Q: What are the target and the starting design, and how do they fit together?

A: The target is platelet-activating factor acetylhydrolase IB subunit alpha1: MSAESSNPAATPTPCEDTQGDGRWMSLHNGFVSYSKDKEPDVLFVGDSLVQLMHQFGIWRQLFSPLHCLNFGVGGDATQHVLWRLSNGELDNISPKVVVLWVGTNNHGHTAEQICGGIMAIVQVIHNKLPHAQTLVLGLLPRGKMPNPLRERNANVNKLVEDALSSLPYAHFLNVDPDHCFKAFKTSHYHMSSF

The starting binder is a nanobody: QVQLQESGGGLVQAGGSLRLSCAASGRFIIILAAGWFRQAPGKEREFVAAISLLFGSTNYADSVKGRFTISRDNAKNTVYLQMNSLKPEDTAVYYCAALVLTSSGKPSPYWGQGTQVTVSS

Folding the sequences together gives this model.
């Protein structure tokens, strides 16, 4: 799947102002402005899951505001994040790590399209921040019972993990609680070099 | 850069309790998950308990479920293992481990040096 194909998930698109209040663009412009005097070590970017992380007390204890920026916007899909990062949000910062968490809101898109969108975002980050490492978080299962969106999100995770495996500047982490410790559990065989 | 330090091990009678601590230090660290492993004499290292710091979910080996509790201190970079109703078969060196995101961008495991727990009958 290529970002150059006619893939709406990989085509930078500003969010439609359906409520007529300019809220989305105002948030974006705020991030651009807020970044101008900051030297973050870590940038978080994505949708409401990223946005809400910043508001929890655990977040503030784990991710000092002096070391992290949070560019989460509720409801964003891959094409919206792609637009924001292509239009100023990365221009004034040099984080060492960018954490990307987006794709669950790509309503009507296939897993292949969403993977293409995520990969286009990874490419923009690398082009603008060639010294940064990108960590892509896997999508969470939606609902507790099997359903088409739950299956789509799992397929996105498989596709993205495979696509990132050959890149030295991007990494995948499955954040599903049942899989969160996979690398952790398998690494116990490597304890000889501490 | 990343360092994990266990404490709280020692000798205790069967039925007793111990609390192990694991303090993490280093520049630019984000701990994603932490846990405990143990190794008894003549046995392979085995999983004991883990906690996801992003979600707060926990996972326990069947042999310790209901007796051991993994937790964290919200104000500190420290993970705990509360071990209750200890049995002689819990005797082992206990290792703290953490899945840590550093500036390398790849979440990687780090291990402490271990602390001895001895449960006398």
């Amino acid at each position: 799947m290529s970002a150059e194909s006619s893939n709406p998930a990989a085509t930078p698109t500003p969010c439609e102002d359906t409520q007529g209040d300019g809220r989305w663009m105002s948030l974006h412009n705020g991030f651009v402005s807020y970044s101008k005097d900051k030297e973050p070590d870590v940038l978080f970017v994505g949708d409401s899951l990223v946005q809400l992380m910043h508001q929890f007390g655990i977040w503030r204890q784990l991710f000092s505001p002096l070391h992290c920026l949070n560019f989460g916007v509720g409801g964003d899909a891959t094409q919206h994040v792609l637009w924001r990062l292509s239009n100023g949000e990365l221009d004034n910062i040099s984080p060492k790590v960018v954490v990307l968490w987006v794709g669950t809101n790509n309503h009507g898109h296939t897993a292949e399209q969403i993977c293409g969108g995520i990969m286009a975002i990874v490419q923009v980050i690398h082009n603008k921040l060639p010294h940064a490492q990108t960590l892509v978080l896997g999508l969470l299962p939606r609902g507790k019972m099997p359903n088409p969106l739950r299956e789509r999100n799992a397929n996105v995770n498989k596709l993205v993990e495979d696509a990132l495996s050959s890149l030295p500047y991007a990494h995948f982490l499955n954040v599903d609680p049942d899989h969160c410790f996979k690398a952790f559990k398998t690494s116990h065989y490597h304890m000889s070099s501490f | 850069q990343v360092q994990l330090q266990e404490s709280g091990g020692g000798l205790v009678q069967a039925g007793g309790s111990l609390r192990l601590s694991c303090a993490a230090s280093g520049r630019f660290i984000i701990i994603l998950a932490a846990g405990w492993f143990r190794q008894a004499p003549g046995k392979e290292r085995e999983f004991v308990a883990a906690i996801s710091l992003l979600f707060g979910s926990t996972n326990y080996a069947d042999s310790v479920k209901g007796r051991f509790t993994i937790s964290r201190d919200n104000a500190k970079n420290t993970v705990y293992l509360q071990m209750n109703s200890l049995k002689p078969e819990d005797t082992a060196v206990y290792y703290c481990a953490a899945l840590v995101l550093t500036s390398s961008g790849k979440p990687s495991p780090y291990w402490g040096q271990g602390t001895q727990v001895t449960v006398s009958s």

Numbering is sequential along each chain, not by an antibody scheme. All structures and binding effects here are computed and would need experimental confirmation.

The binder's CDR1 reaches target V42, F63 and V97, CDR2 lies against W101, L140 and F181, and CDR3 meets L135 and L173. Its framework covers target F184, K185 and H188. This design is the first template for mutation.

Q: Would A33V in CDR1 likely compromise the binder's hold?

A: Unlikely; the predicted hold tightens greatly. Alanine only grazes target C180, while valine packs against C180, F181 and F184, probably filling a hydrophobic gap. The pose shifts, with binder I29 replacing F28 against target V42. This variant becomes the template.

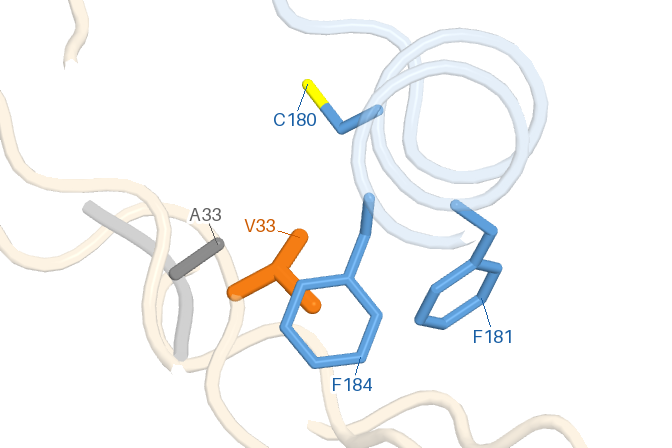
A33V beside target C180, F181 and F184, with the old side chain gray, the new one orange and target residues blue. Throughout, dashed lines are the polar contacts of just the one model drawn; the description keeps to bonds found in a majority of the models.

Q: Do I29S and I30H in CDR1, with S57P and T58A in CDR2, reduce predicted affinity?

A: Yes, it seems to fall sharply, and no reliable pose emerges. In the template, binder I29 rests on target V42 and F44, while the other three make only light contacts. Losing that hydrophobic anchor could explain it, but no mutation is isolated. The template stays.

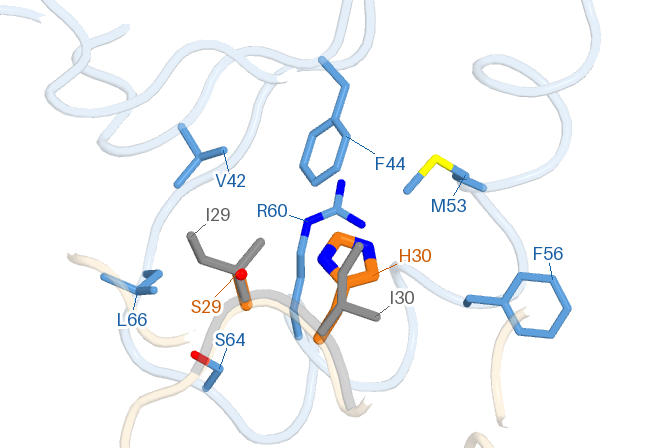
I29S and I30H laid onto the template's pose, near target V42, F44 and F56.

Q: Any binding penalty from I30V in CDR1 with G105R in CDR3?

A: None predicted, and no bonus either. Binder residue 30 trades a glancing contact with target F44 for packing on F63, but binder I29 loses target V42. Arginine finds no lasting partner where glycine skimmed target L135. The template is unchanged.

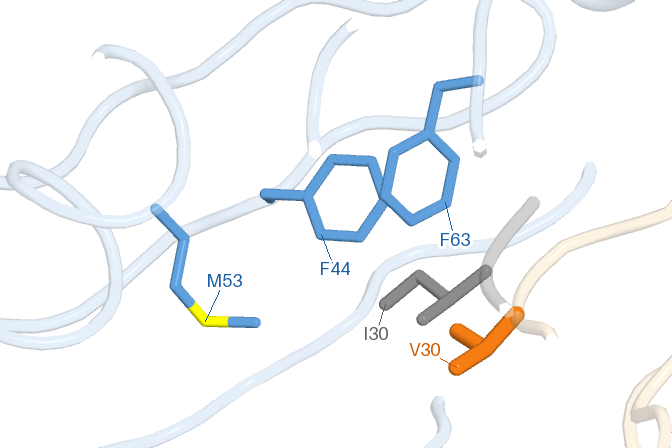
I30V near target F44, M53 and F63.

Q: Were the binder to carry S52R, L53I and F55M in CDR2, plus A98T in CDR3, how would it fare?

A: Likely on par with the template, which stays. Arginine leaves target F181, hydrogen-bonds to the V175 backbone and packs against P177 and C180. Methionine keeps target W101 but exchanges L140 and P177 for V175. Isoleucine loses target W59, and residue 98 still just brushes target F184. The pose shifts, and gains and losses may cancel.

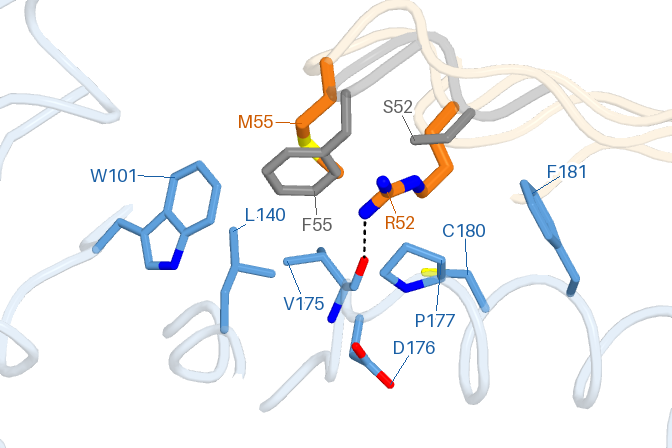
F55M and S52R among target W101, L140, V175, P177 and C180.

Q: How does L53M alone change affinity?

A: It probably leaves it unchanged. Leucine leans on target W59, whereas methionine has no consistent contact, and binder N77 picks up target Q61. The W59 contact appears dispensable. The template stays.

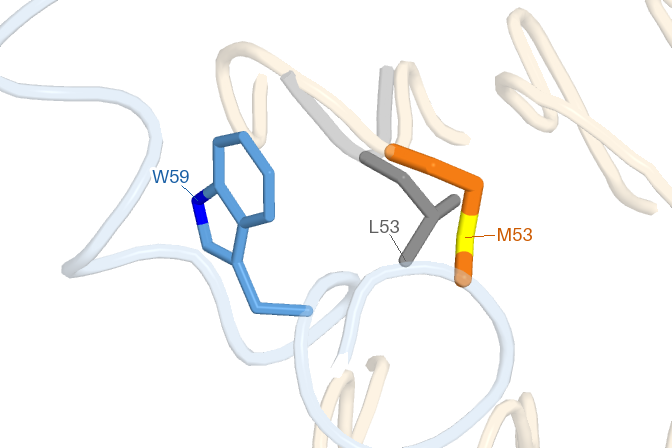
L53M near target W59.

Q: Does L53W reduce predicted affinity?

A: No, it leaves it as is. Tryptophan gives up target W59 and only grazes F56, so the extra bulk apparently finds no pocket. It is not carried forward.

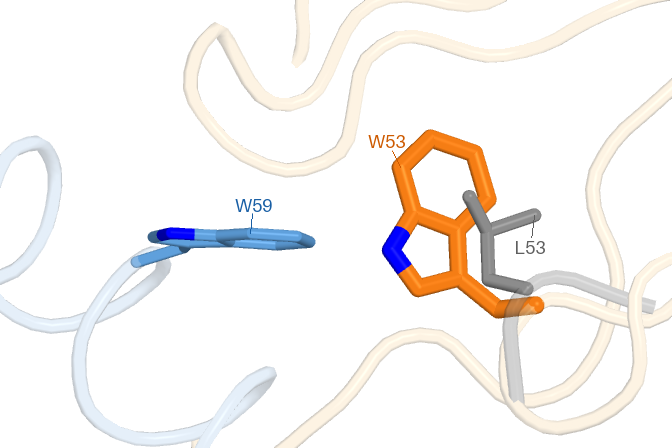
L53W near target W59.

Q: Would I30L likely compromise the hold?

A: Unlikely; the hold probably stays the same, and so does the template. A faint contact with target F44 becomes a faint one with F63, suggesting that this CDR1 position is peripheral.

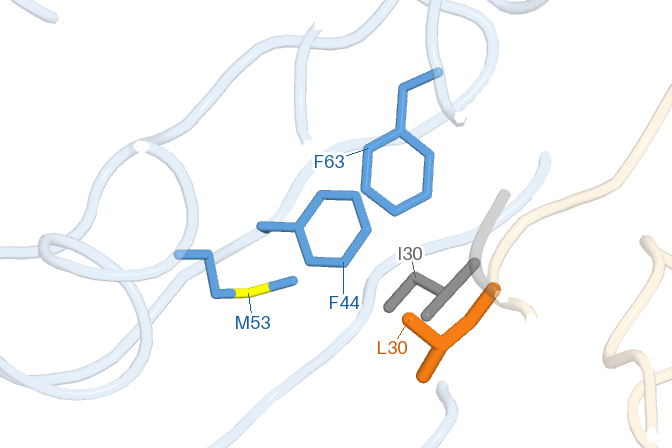
I30L near target F44, M53 and F63.

Q: Does S57N in CDR2 reduce predicted affinity?

A: No, it seems steady. Asparagine sits more closely against target P177 and F181 than serine does, but a polar amide may gain little from nonpolar neighbors. The template stays.

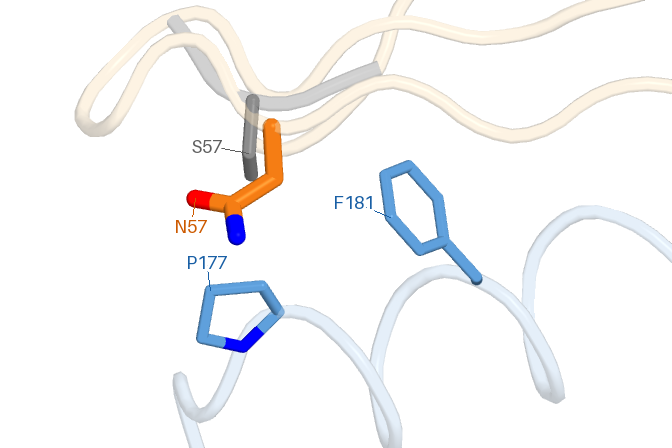
S57N beside target P177 and F181.

Q: Any binding penalty from I30D, F55D, G105N and P109D, spread across the CDRs?

A: Yes, a large predicted penalty, with no dependable pose. In the template, binder F55 packs against target W101, L140 and P177, and binder P109 against target F194; the other two barely make contact. Burying aspartates among nonpolar groups is costly, a plausible cause, though the blame cannot be divided. The variant is dropped.

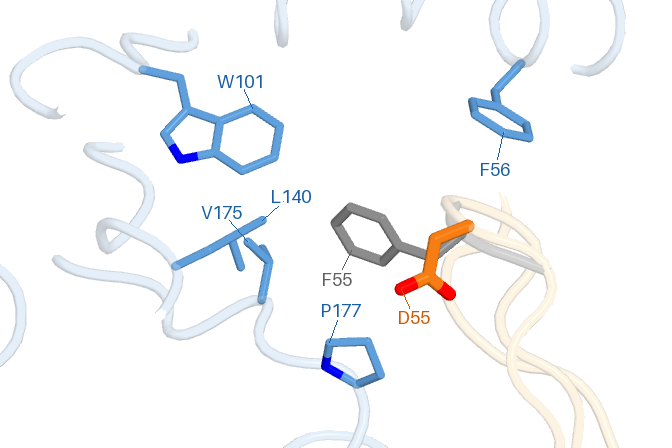
F55D laid onto the template's pose, among target F56, W101, L140, V175 and P177.

Q: How would the binder fare with L101I and G105L in CDR3?

A: Likely better than the template. Binder residue 101 moves from target L135 to L173. At 105, where glycine skimmed target L135, leucine reaches V97, Q133 and H171. Binder L32 also gains target L173. Wider nonpolar coverage of these strands probably helps, though the credit belongs to the pair. Both enter the template.

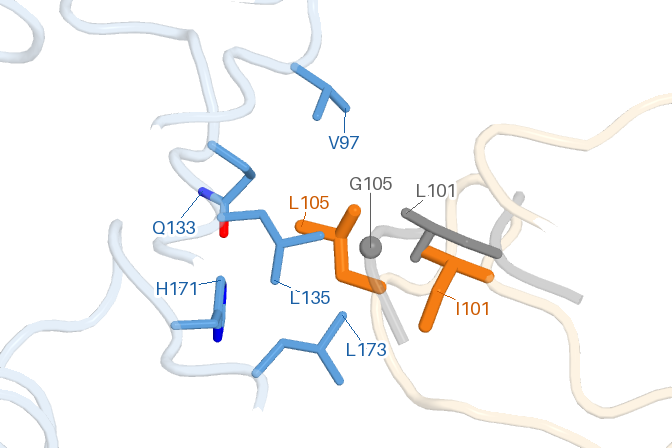
G105L and L101I against target V97, Q133, L135, H171 and L173.

Q: How does G35K in CDR1 change affinity?

A: It probably lowers it drastically, and no convincing pose remains. Glycine lies just within reach of target F184, beside the patch that binder V33 covers. A long, charged lysine likely has no room there. The template keeps glycine.

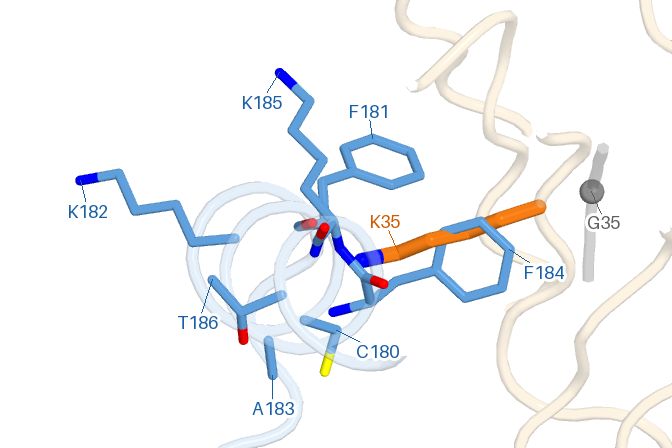
G35K laid onto the template's pose, beside target C180 through T186.

Q: Does L53W, paired with T102S in CDR3, reduce predicted affinity?

A: No, it leaves it as is. Binder L53 has no stable contact in this template, and tryptophan merely brushes target I58. Neither threonine nor serine at 102 engages the target. Binder S52 and L99 gain target P177 and A183, respectively, without evident benefit. The template stays.

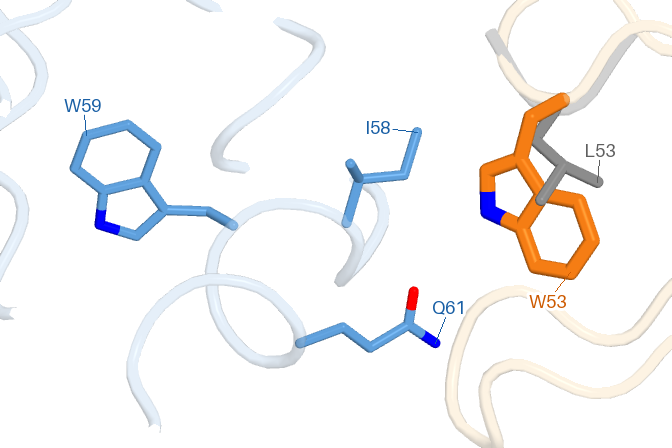
L53W near target I58, W59 and Q61.

Q: Would I29L with F55M likely compromise the hold?

A: Unlikely; it probably stays the same. Leucine keeps target V42 but loses F44 and V97, and methionine keeps target L140 and P177 but loses W101. Binder S52 and S57 settle against target P177, perhaps compensating. Both replacements are hydrophobic, which may be why they are tolerated. Neither is kept.

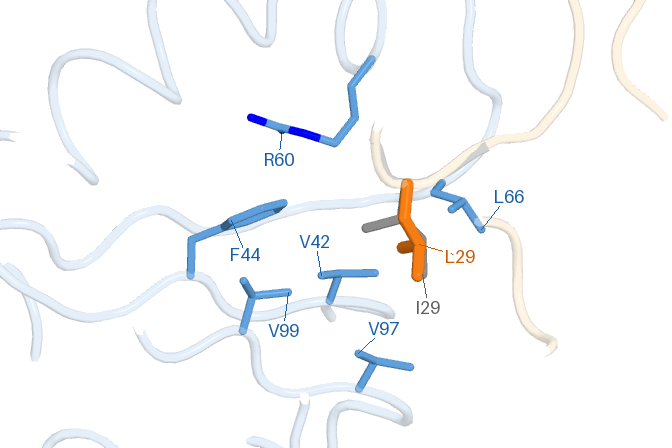
I29L near target V42, F44 and V97.

Q: Do F28Y in CDR1, S57A in CDR2, and S103L and P109M in CDR3 reduce predicted affinity?

A: No, it seems to increase. Phenylalanine only grazes target S64 and L66, while tyrosine hydrogen-bonds to the Q61 backbone and packs against L62. Alanine sits closer than serine to target P177 and F181. Leucine reaches target L66 and K96, where serine had no steady partner, and methionine adds target F184 to proline's S187 contact.

Some contacts elsewhere are lost, and binder R27 approaches the like-charged target K96. The added packing and hydrogen bond presumably outweigh that, though no single mutation can be credited. This variant becomes the template.

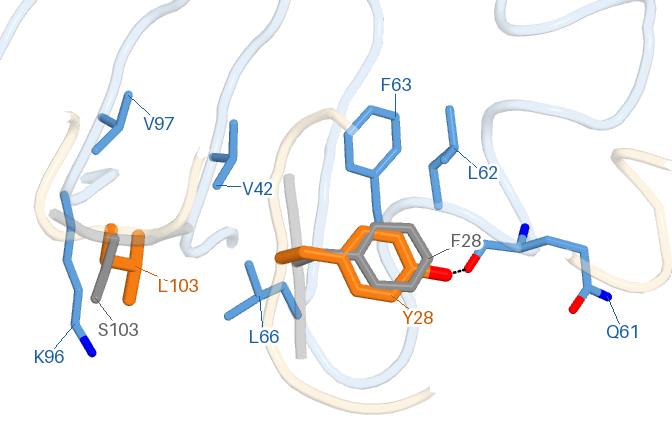
F28Y and S103L near target Q61, L62, L66 and K96.

Q: Any binding penalty from I29T with T58S?

A: Yes, a predicted penalty. Binder I29 nestles among target V42, F44, F63 and V97, whereas the smaller, more polar threonine only skims V42, F44 and V99. Binder R27 also loses target L66. Residue 58 brushes target F181 either way, so I29T is the likelier cause, though it is not isolated. The template stays.

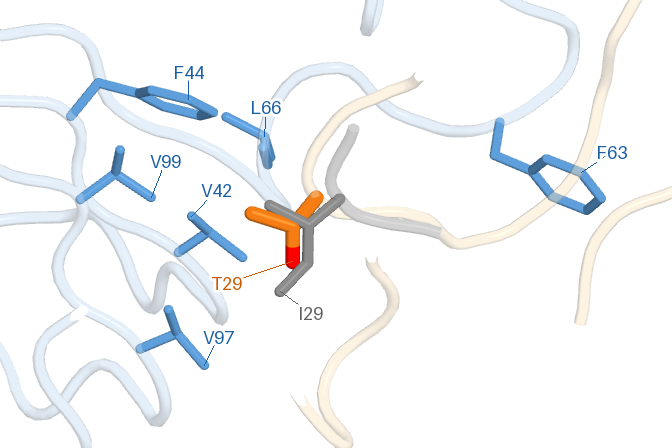
I29T among target V42, F44, F63, V97 and V99.

Q: Which design comes out best?

A: The one carrying F28Y, A33V, S57A, L101I, S103L, G105L and P109M. It is predicted to bind far better than the start, with a confidently modelled interface: QVQLQESGGGLVQAGGSLRLSCAASGRYIIILVAGWFRQAPGKEREFVAAISLLFGATNYADSVKGRFTISRDNAKNTVYLQMNSLKPEDTAVYYCAALVITLSLKPSMYWGQGTQVTVSS

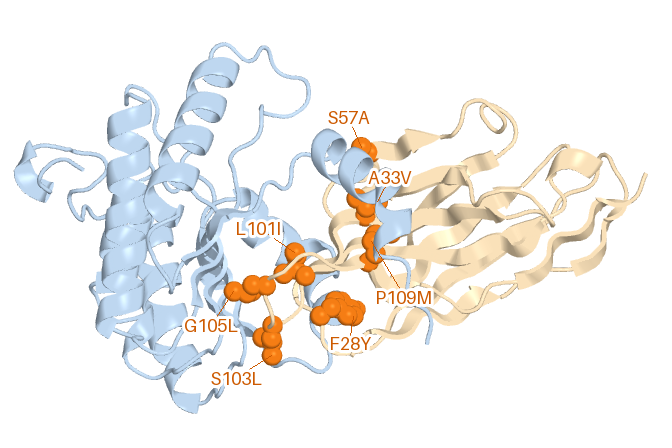
The final complex, with the target pale blue, the binder pale orange and side chains that differ from the start as orange spheres.

Q: What does this target want from a binder?

A: The predictions favor well-fitted hydrophobic side chains. The clearest case is valine at binder 33, against target C180, F181 and F184. They also favor isoleucine or leucine at binder 29, by target V42, and phenylalanine or methionine at binder 55, near target W101 and L140.

With evidence only from combinations, they favor binder I101, L103 and L105 over the target's strands and adjoining loops, A57 and M109 by target F181 and F184, and Y28 hydrogen-bonding to the target's Q61 backbone. Nonpolar swaps at binder 30 and 53 make little predicted difference.

The predictions argue against lysine in place of binder G35 and, less directly, against small polar residues at binder 29 or aspartate on the nonpolar contacts at binder 55 and 109.